# Reshaping a minibinder against 7,8-dihydroneopterin aldolase

The target is 7,8-dihydroneopterin aldolase from Actinomycetes.

Target sequence: MDKIILTGISAVGFHGVHDFERKNGQSFSVDVEIGLDLSKAGKNDELNQTIDYSLVVGMVINILTGPPVNLIEKVAELISEDILKNFMQAKSVSVVIHKPEAPVGAQILDVAVRIERVR

Starting binder sequence: SKRLKKQIKRLKERLDYYEEKADEYTAQINKVEEAMEAIEDSDDPDSEEGKEEYEEYEEQLAQLKQNRKIVENLIKKAEKNLKRVQKALKKAQ

The predicted pose of the binder on its target:
Amino acid sequence: MDKIILTGISAVGFHGVHDFERKNGQSFSVDVEIGLDLSKAGKNDELNQTIDYSLVVGMVINILTGPPVNLIEKVAELISEDILKNFMQAKSVSVVIHKPEAPVGAQILDVAVRIERVR
Amino acid sequence: SKRLKKQIKRLKERLDYYEEKADEYTAQINKVEEAMEAIEDSDDPDSEEGKEEYEEYEEQLAQLKQNRKIVENLIKKAEKNLKRVQKALKKAQ
Repeated sequence: MDKIILTGISAVGFHGVHDFERKNGQSFSVDVEIGLDLSKAGKNDELNQTIDYSLVVGMVINILTGPPVNLIEKVAELISEDILKNFMQAKSVSVVIHKPEAPVGAQILDVAVRIERVR
Repeated sequence: SKRLKKQIKRLKERLDYYEEKADEYTAQINKVEEAMEAIEDSDDPDSEEGKEEYEEYEEQLAQLKQNRKIVENLIKKAEKNLKRVQKALKKAQ
């Protein structure tokens, strides 16, 4: 299946269970893959035959910078739900959210969650 | 804090970008509506070719209007986020 791929959409957010996360914030980044048929847009060179990925970036940024939630699983869920709700031509969405500053009691490079949702 | 001030600056920049996108969608909607009117005013609007072209414009128009609605919602949410972060910064000072 053809895909639109957006990599490294980042913003400061306040998601997390700890008070210091809610007060200080931290950097999050998101990767999105949207499954859809791109053959018409590719053949006809028509913007209206695909998803305007700048709108997807806006949705992700608004969720990352929006009201805090506890789990990055929930952040990923909100992103996937918003994409599927607003773009009927989207057949599937894959969301990876990265929380490299996650307080896990050890030095690690990253904590990430990937979800996949289909229409 | 510096993190909050930087977030405010970025949110304002994104609001400007979204407002420009909304204007661009409105301009595109107007162009498609003018093209549809030209078909309606043609010598044979009910020809097979006229009907097919009109239906393609209808699909284009529906997508453009949906995209404009999406960007209007992006603006509304970004404004709420901006106000919340501005209040948090004021409280921290």

Nothing here is measured in a lab: the structures and the outcomes are all computer predictions.

1. At first look, N67->H, I70->S and L74->E seem to hurt predicted binding badly. In the starting binder, I70 and L74 on the second helix cover the target's hydrophobic L55 and M59. Serine gives up that packing for a hydrogen bond to target N86, while glutamate leaves L55 and brings a negative charge near target D82. Lost packing and charge repulsion probably both contribute. The starting design remains the baseline, the best design so far, on which the next variant is built.

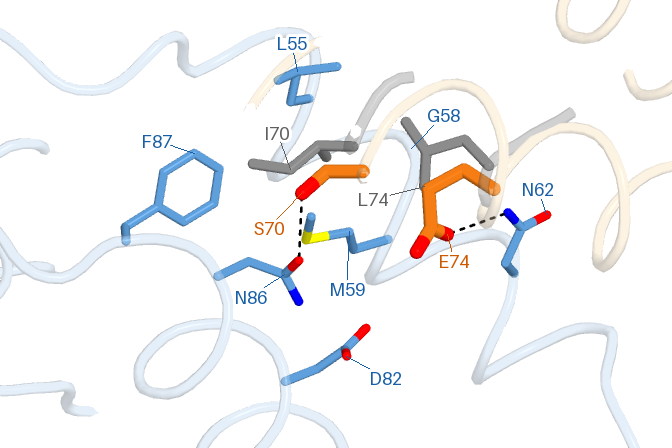
L74->E and I70->S near target L55, M59, D82 and N86, with old side chains in gray, new ones in orange and target residues in blue. Dashes in these pictures mark polar contacts in a single prediction; the description keeps to bonds found in a majority of the models.

2. The L4->V, Y25->A and L74->K variant loses a great deal of predicted affinity and is dropped. It cannot be placed reliably on the target, so only the old contacts offer clues. Alanine cannot make the hydrogen bond from binder Y25 to target D52, and lysine puts a charge where leucine lies against target L55, G58 and M59.

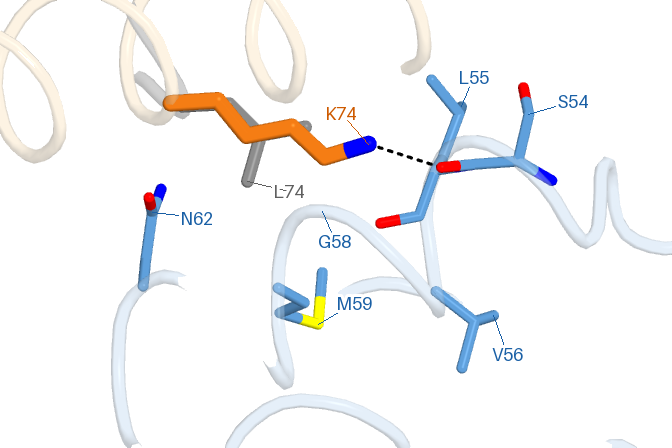
L74->K with target L55, G58, M59 and N62.

3. With R3->E, R14->Q and L74->F in place, the binder plausibly binds worse, going by the prediction. Binder F74 still meets target G58, but neither it nor binder I70 now rests on target L55 and M59. The ring may be too bulky to let the helix settle. Binder positions 3 and 14 keep their packing, though their changes in charge could also matter. The baseline stands.

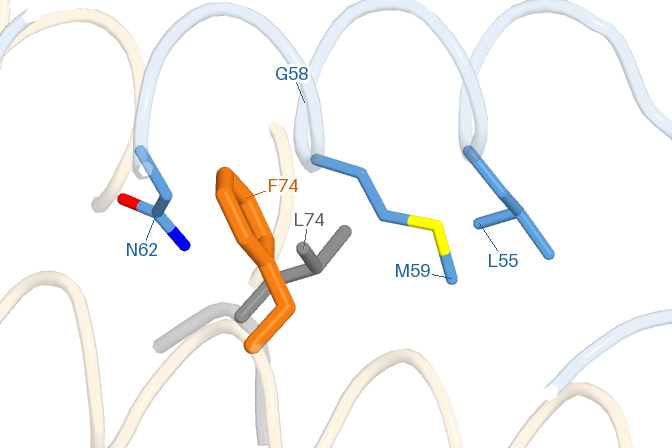
L74->F beside target L55, G58, M59 and N62.

4. The D16->A, Y18->F and E79->K variant shows better predicted binding and becomes the baseline. Of these binder positions, only 18, on the first helix, steadily touches the target. Without its hydroxyl, the ring lies against target S54 as well as G58, which suggests a closer fit over these small residues. The other substitutions make the binder less negative, so the credit cannot go to the ring alone.

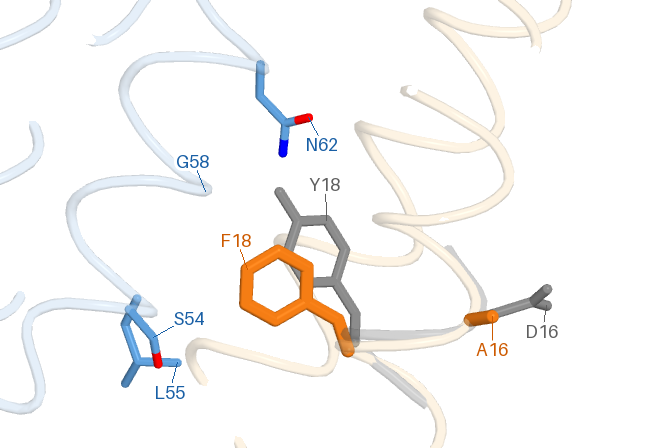
Y18->F and D16->A with target S54, L55, G58 and N62.

5. With R10->N, Y17->M and Q60->E, predicted binding goes down, and the baseline is kept. Methionine loses the contact between binder Y17 and target S54, and the neighbouring binder F18 also comes away from that serine. Binder E60 picks up target N48, apparently too little to compensate. The adjacent aromatic rings may work as a pair.

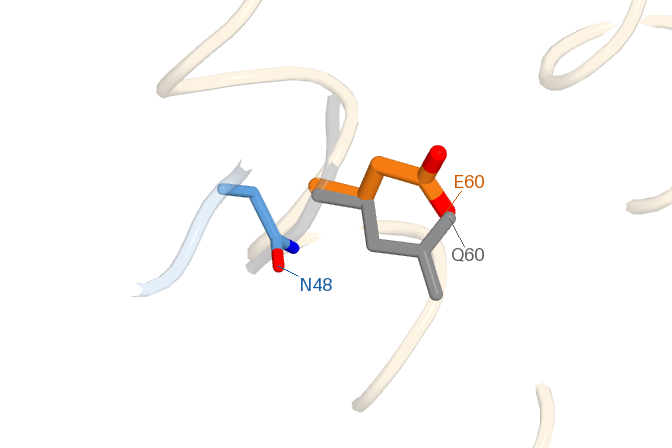
Q60->E next to target N48.

6. For Q7->A, V71->A and K79->E, the predicted change in binding is essentially none, so the baseline stays. Binder A7 still touches target V12 but cannot hydrogen-bond to its backbone. Binder A71 only grazes target L55, which binder Y25 now reaches. Neither lost interaction looks essential, and restoring glutamate at binder position 79 has no evident cost in this combination.

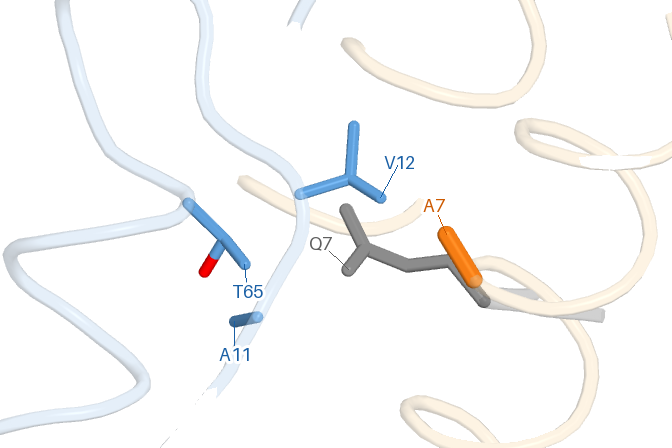
Q7->A with target A11, V12 and T65.

7. R10->Y, A78->S and N81->L seem to hurt predicted binding severely and are discarded. Binder Y10 gains contact with target I61, and binder S78 hydrogen-bonds to target N62. Leucine, however, cannot reproduce the hydrogen bonds from binder N81 to target T65 and the N62 backbone, a likely cost. Binder R3 and Q7 also lose hold of target V12, so the disturbance extends beyond the substituted sites.

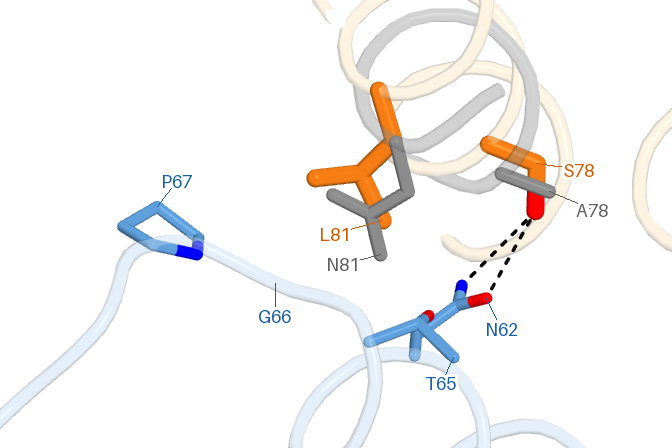
N81->L and A78->S near target N62, T65, G66 and P67.

8. The Q7->E, K21->L and Q66->K variant roughly keeps its predicted affinity and is not adopted. Binder E7 retains the hydrogen bond to the backbone of target V12 and adds contact with target A11. Meanwhile, binder position 21 loses its salt bridge to target D52 and its hydrogen bond to S54, and position 66 loses its bond to target N86. The contacts do not explain why this costs so little.

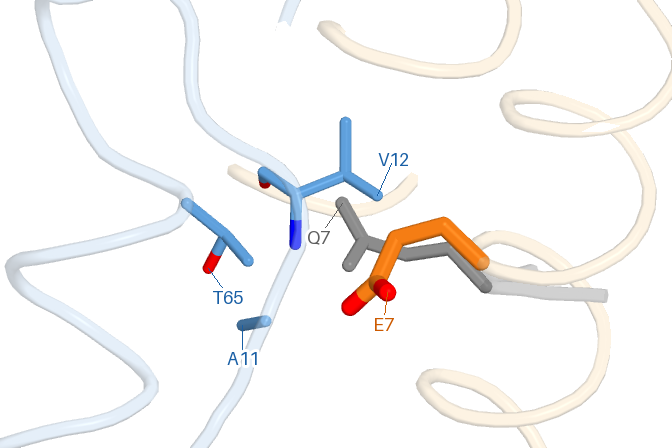
Q7->E with target A11, V12 and T65.

9. With R14->F, E59->D and L74->V in place, the modelled binder plausibly binds better, and it becomes the baseline. Where arginine packs only against target I61, the binder's new F14 spreads over target G58, I61 and N62. Glycine has no side chain, so the surface around it may suit a flat ring. Binder V74 keeps target G58 and N62 but releases L55 and M59, and binder D59 makes no lasting contact. The ring is an appealing explanation, though it is not tested alone.

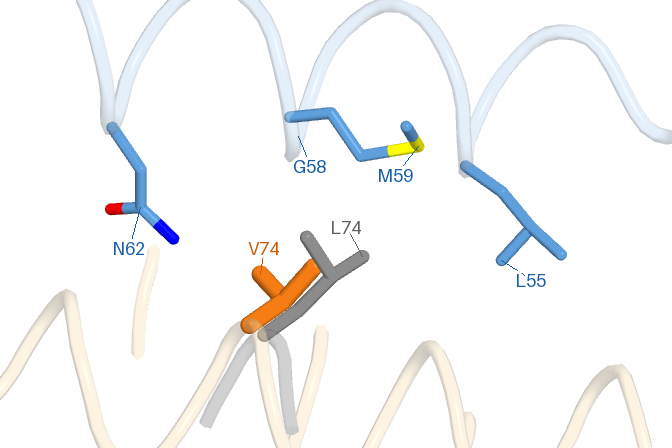
L74->V facing target L55, G58, M59 and N62.

10. The E56->N, Q66->N and V71->A variant shows about the same predicted binding, leaving the baseline as it is. The shorter amide at binder position 66 still reaches the backbone of target N86. Binder position 71 only brushes target L55 either way, and position 56 has no steady partner, so little is at stake.

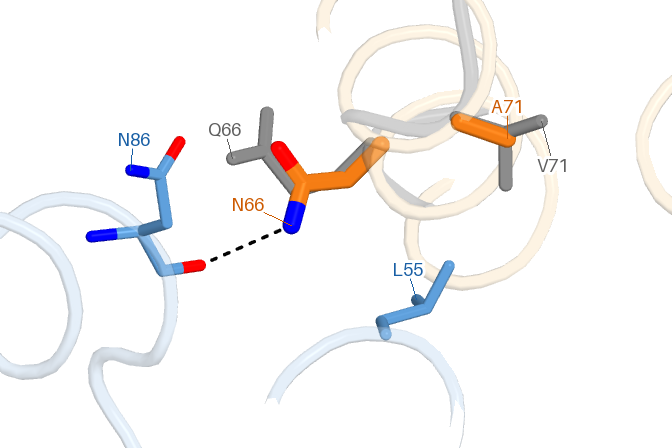
Q66->N and V71->A near target L55 and N86.

11. With L11->K, Y25->S and N81->D, predicted binding falls, and the variant is set aside. Binder K11 gains a hydrogen bond to target T65, but binder S25 is apparently too short to reach target D52. Binder D81 loses the hydrogen bonds to target N62 and T65. Aspartate resembles asparagine in shape, yet its charged side chain cannot donate a hydrogen bond. Leucine in variant 7 shares that limitation, which suggests that this site needs a donor.

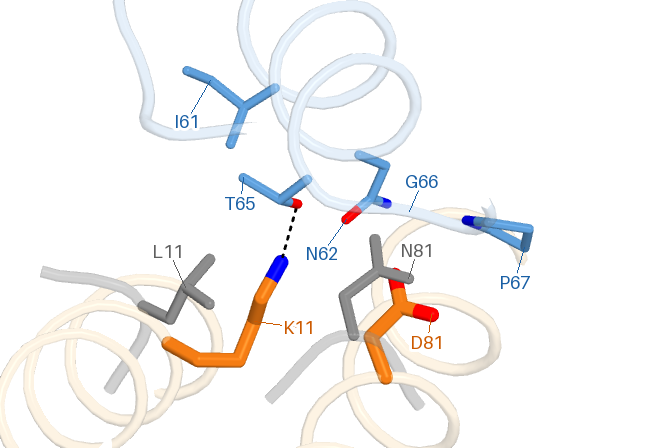
N81->D and L11->K around target I61, N62, T65 and P67.

12. For Q7->L, R10->F and A78->G, the predicted change in binding is an increase, and all three enter the baseline. Binder L7 trades a hydrogen bond for hydrophobic contact with both V12 and F14 of the target. Binder position 10 likewise trades a bond to the backbone of target S10 for packing against target I61. Binder G78 forms a backbone hydrogen bond to target N62, perhaps because glycine allows a closer approach. Tyrosine at position 10 also reaches I61 in the much poorer variant 7, so that contact alone guarantees nothing.

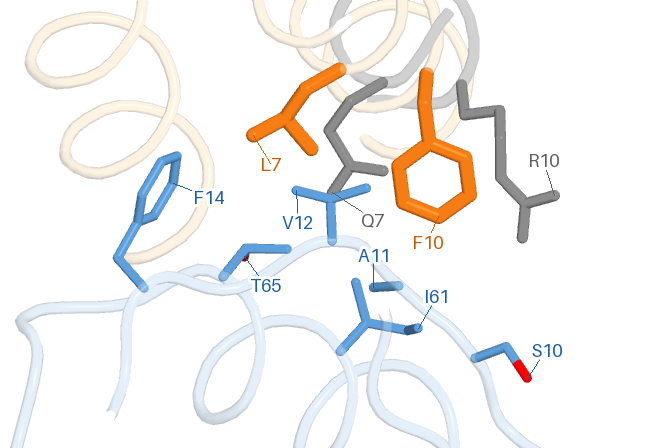
Q7->L and R10->F with target S10, V12, F14 and I61.

13. E56->N, Q66->N and V74->L seem neutral for predicted binding and are not carried forward. Leucine at binder position 74 regains target L55 and M59, but binder K77 and G78 lose their contacts with target N62, and these effects may cancel. Binder N66 keeps its bond to target N86, while binder N56 only skims the surface.

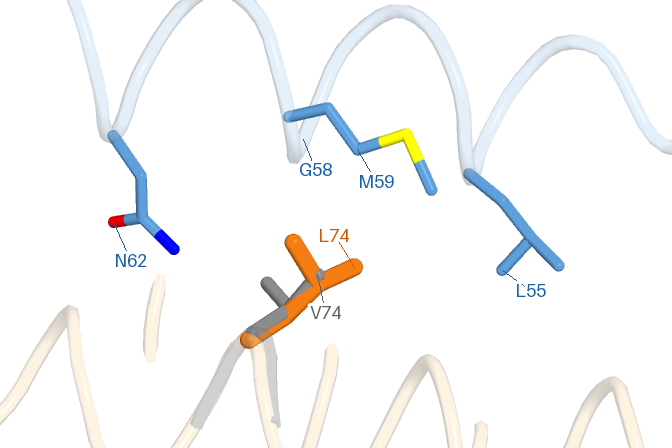
V74->L against target L55, G58, M59 and N62.

14. The Q60->S, V74->L and K77->G variant keeps about the same predicted affinity, so the baseline holds. Binder L74 adds contact with target M59, binder G77 and G78 largely let go of target N62, and binder position 60 stays at the fringe. Together with the previous variant, this suggests that valine and leucine serve about equally well at 74.

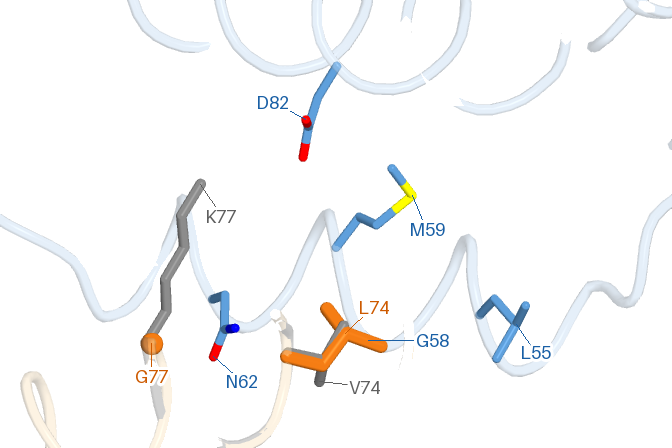
V74->L and K77->G near target G58, M59, N62 and D82.

15. With R3->E, F14->Y and Y17->F in place, the prediction is that the binder plausibly binds worse, and the baseline is unchanged. Both rings keep their packing, and binder Y14 even adds hydrogen bonds to target G58 and N62. The clearest loss is at binder position 3, where arginine touches target V12, hydrogen-bonds to the backbone of target G25 and forms a salt bridge with target E101. Glutamate keeps almost none of this, making the charge reversal the likeliest cause.

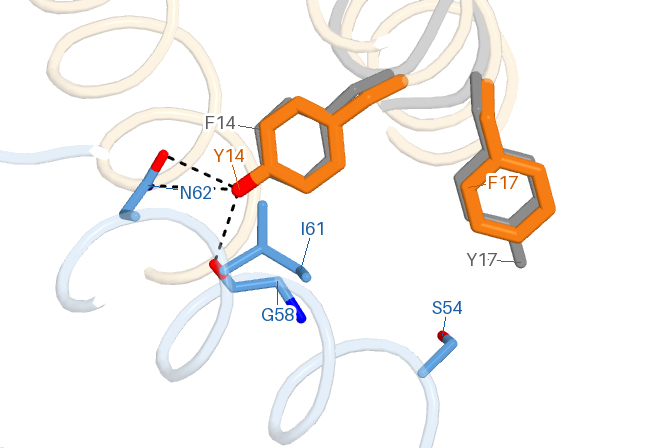
F14->Y and Y17->F over target S54, G58, I61 and N62.

16. The E13->A, E33->K and Q66->N variant shows essentially unchanged predicted binding and is not kept. Binder positions 13 and 33 have no steady contact before or after, and binder N66 again preserves the bond to the backbone of target N86. Removing negative charge away from the interface seems to do little here.

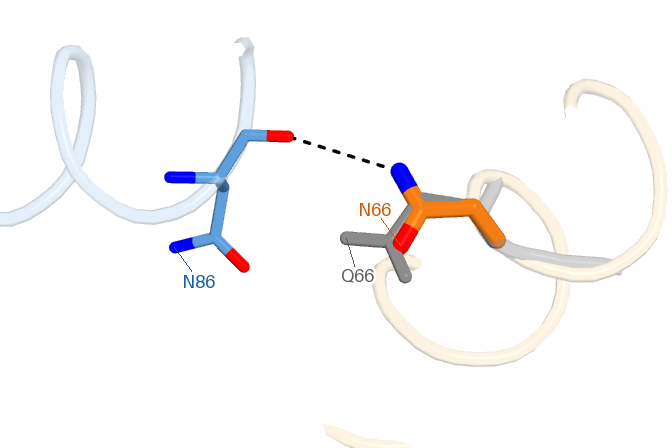
Q66->N beside target N86.

The best design overall is variant 12, predicted to bind far better than the start, with a confidently modelled interface. It carries D16->A, Y18->F and E79->K from variant 4, R14->F, E59->D and L74->V from variant 9, and its own Q7->L, R10->F and A78->G.

Final binder sequence: SKRLKKLIKFLKEFLAYFEEKADEYTAQINKVEEAMEAIEDSDDPDSEEGKEEYEEYEDQLAQLKQNRKIVENVIKKGKKNLKRVQKALKKAQ

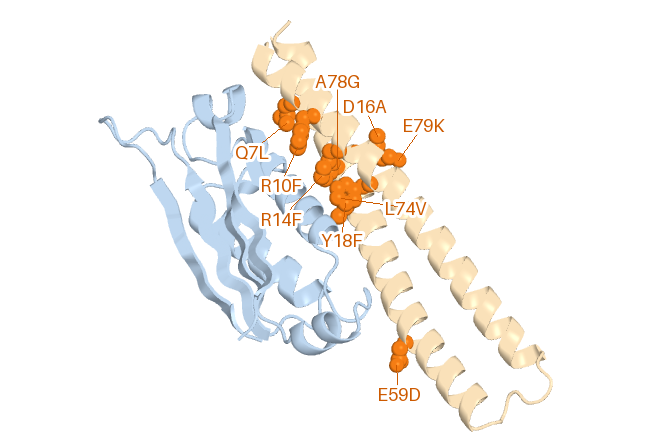
The final complex, with the target in pale blue, the binder in pale orange and the side chains that differ from the start as orange spheres.

Against this target, the predictions favor a hydrophobic stripe along the binder's first helix. Leucines at 4 and 7 cover the target's V12 and F14 patch, and aromatic rings at 10, 14, 17 and 18 lie along target S54, G58, I61 and N62. On the second helix, they favor isoleucine at 70 against target L55, M59 and F87, with valine or leucine at 74 over target G58. Glycine fits at binder position 78, close to target N62.

Around this core, the favored polar residues are arginine at binder position 3 for target G25 and E101, tyrosine at 25 for target D52, and asparagine at 81 for target N62 and T65. Binder positions 21, 66, 71 and 77 appear more forgiving.

Because every substitution comes in a group, these preferences are inferences. With that caution, the predictions argue against a charge or a bulky ring at binder position 74, a small polar residue at 70, glutamate at 3, losing the ring at 17 or 25, and a side chain at 81 that cannot donate a hydrogen bond.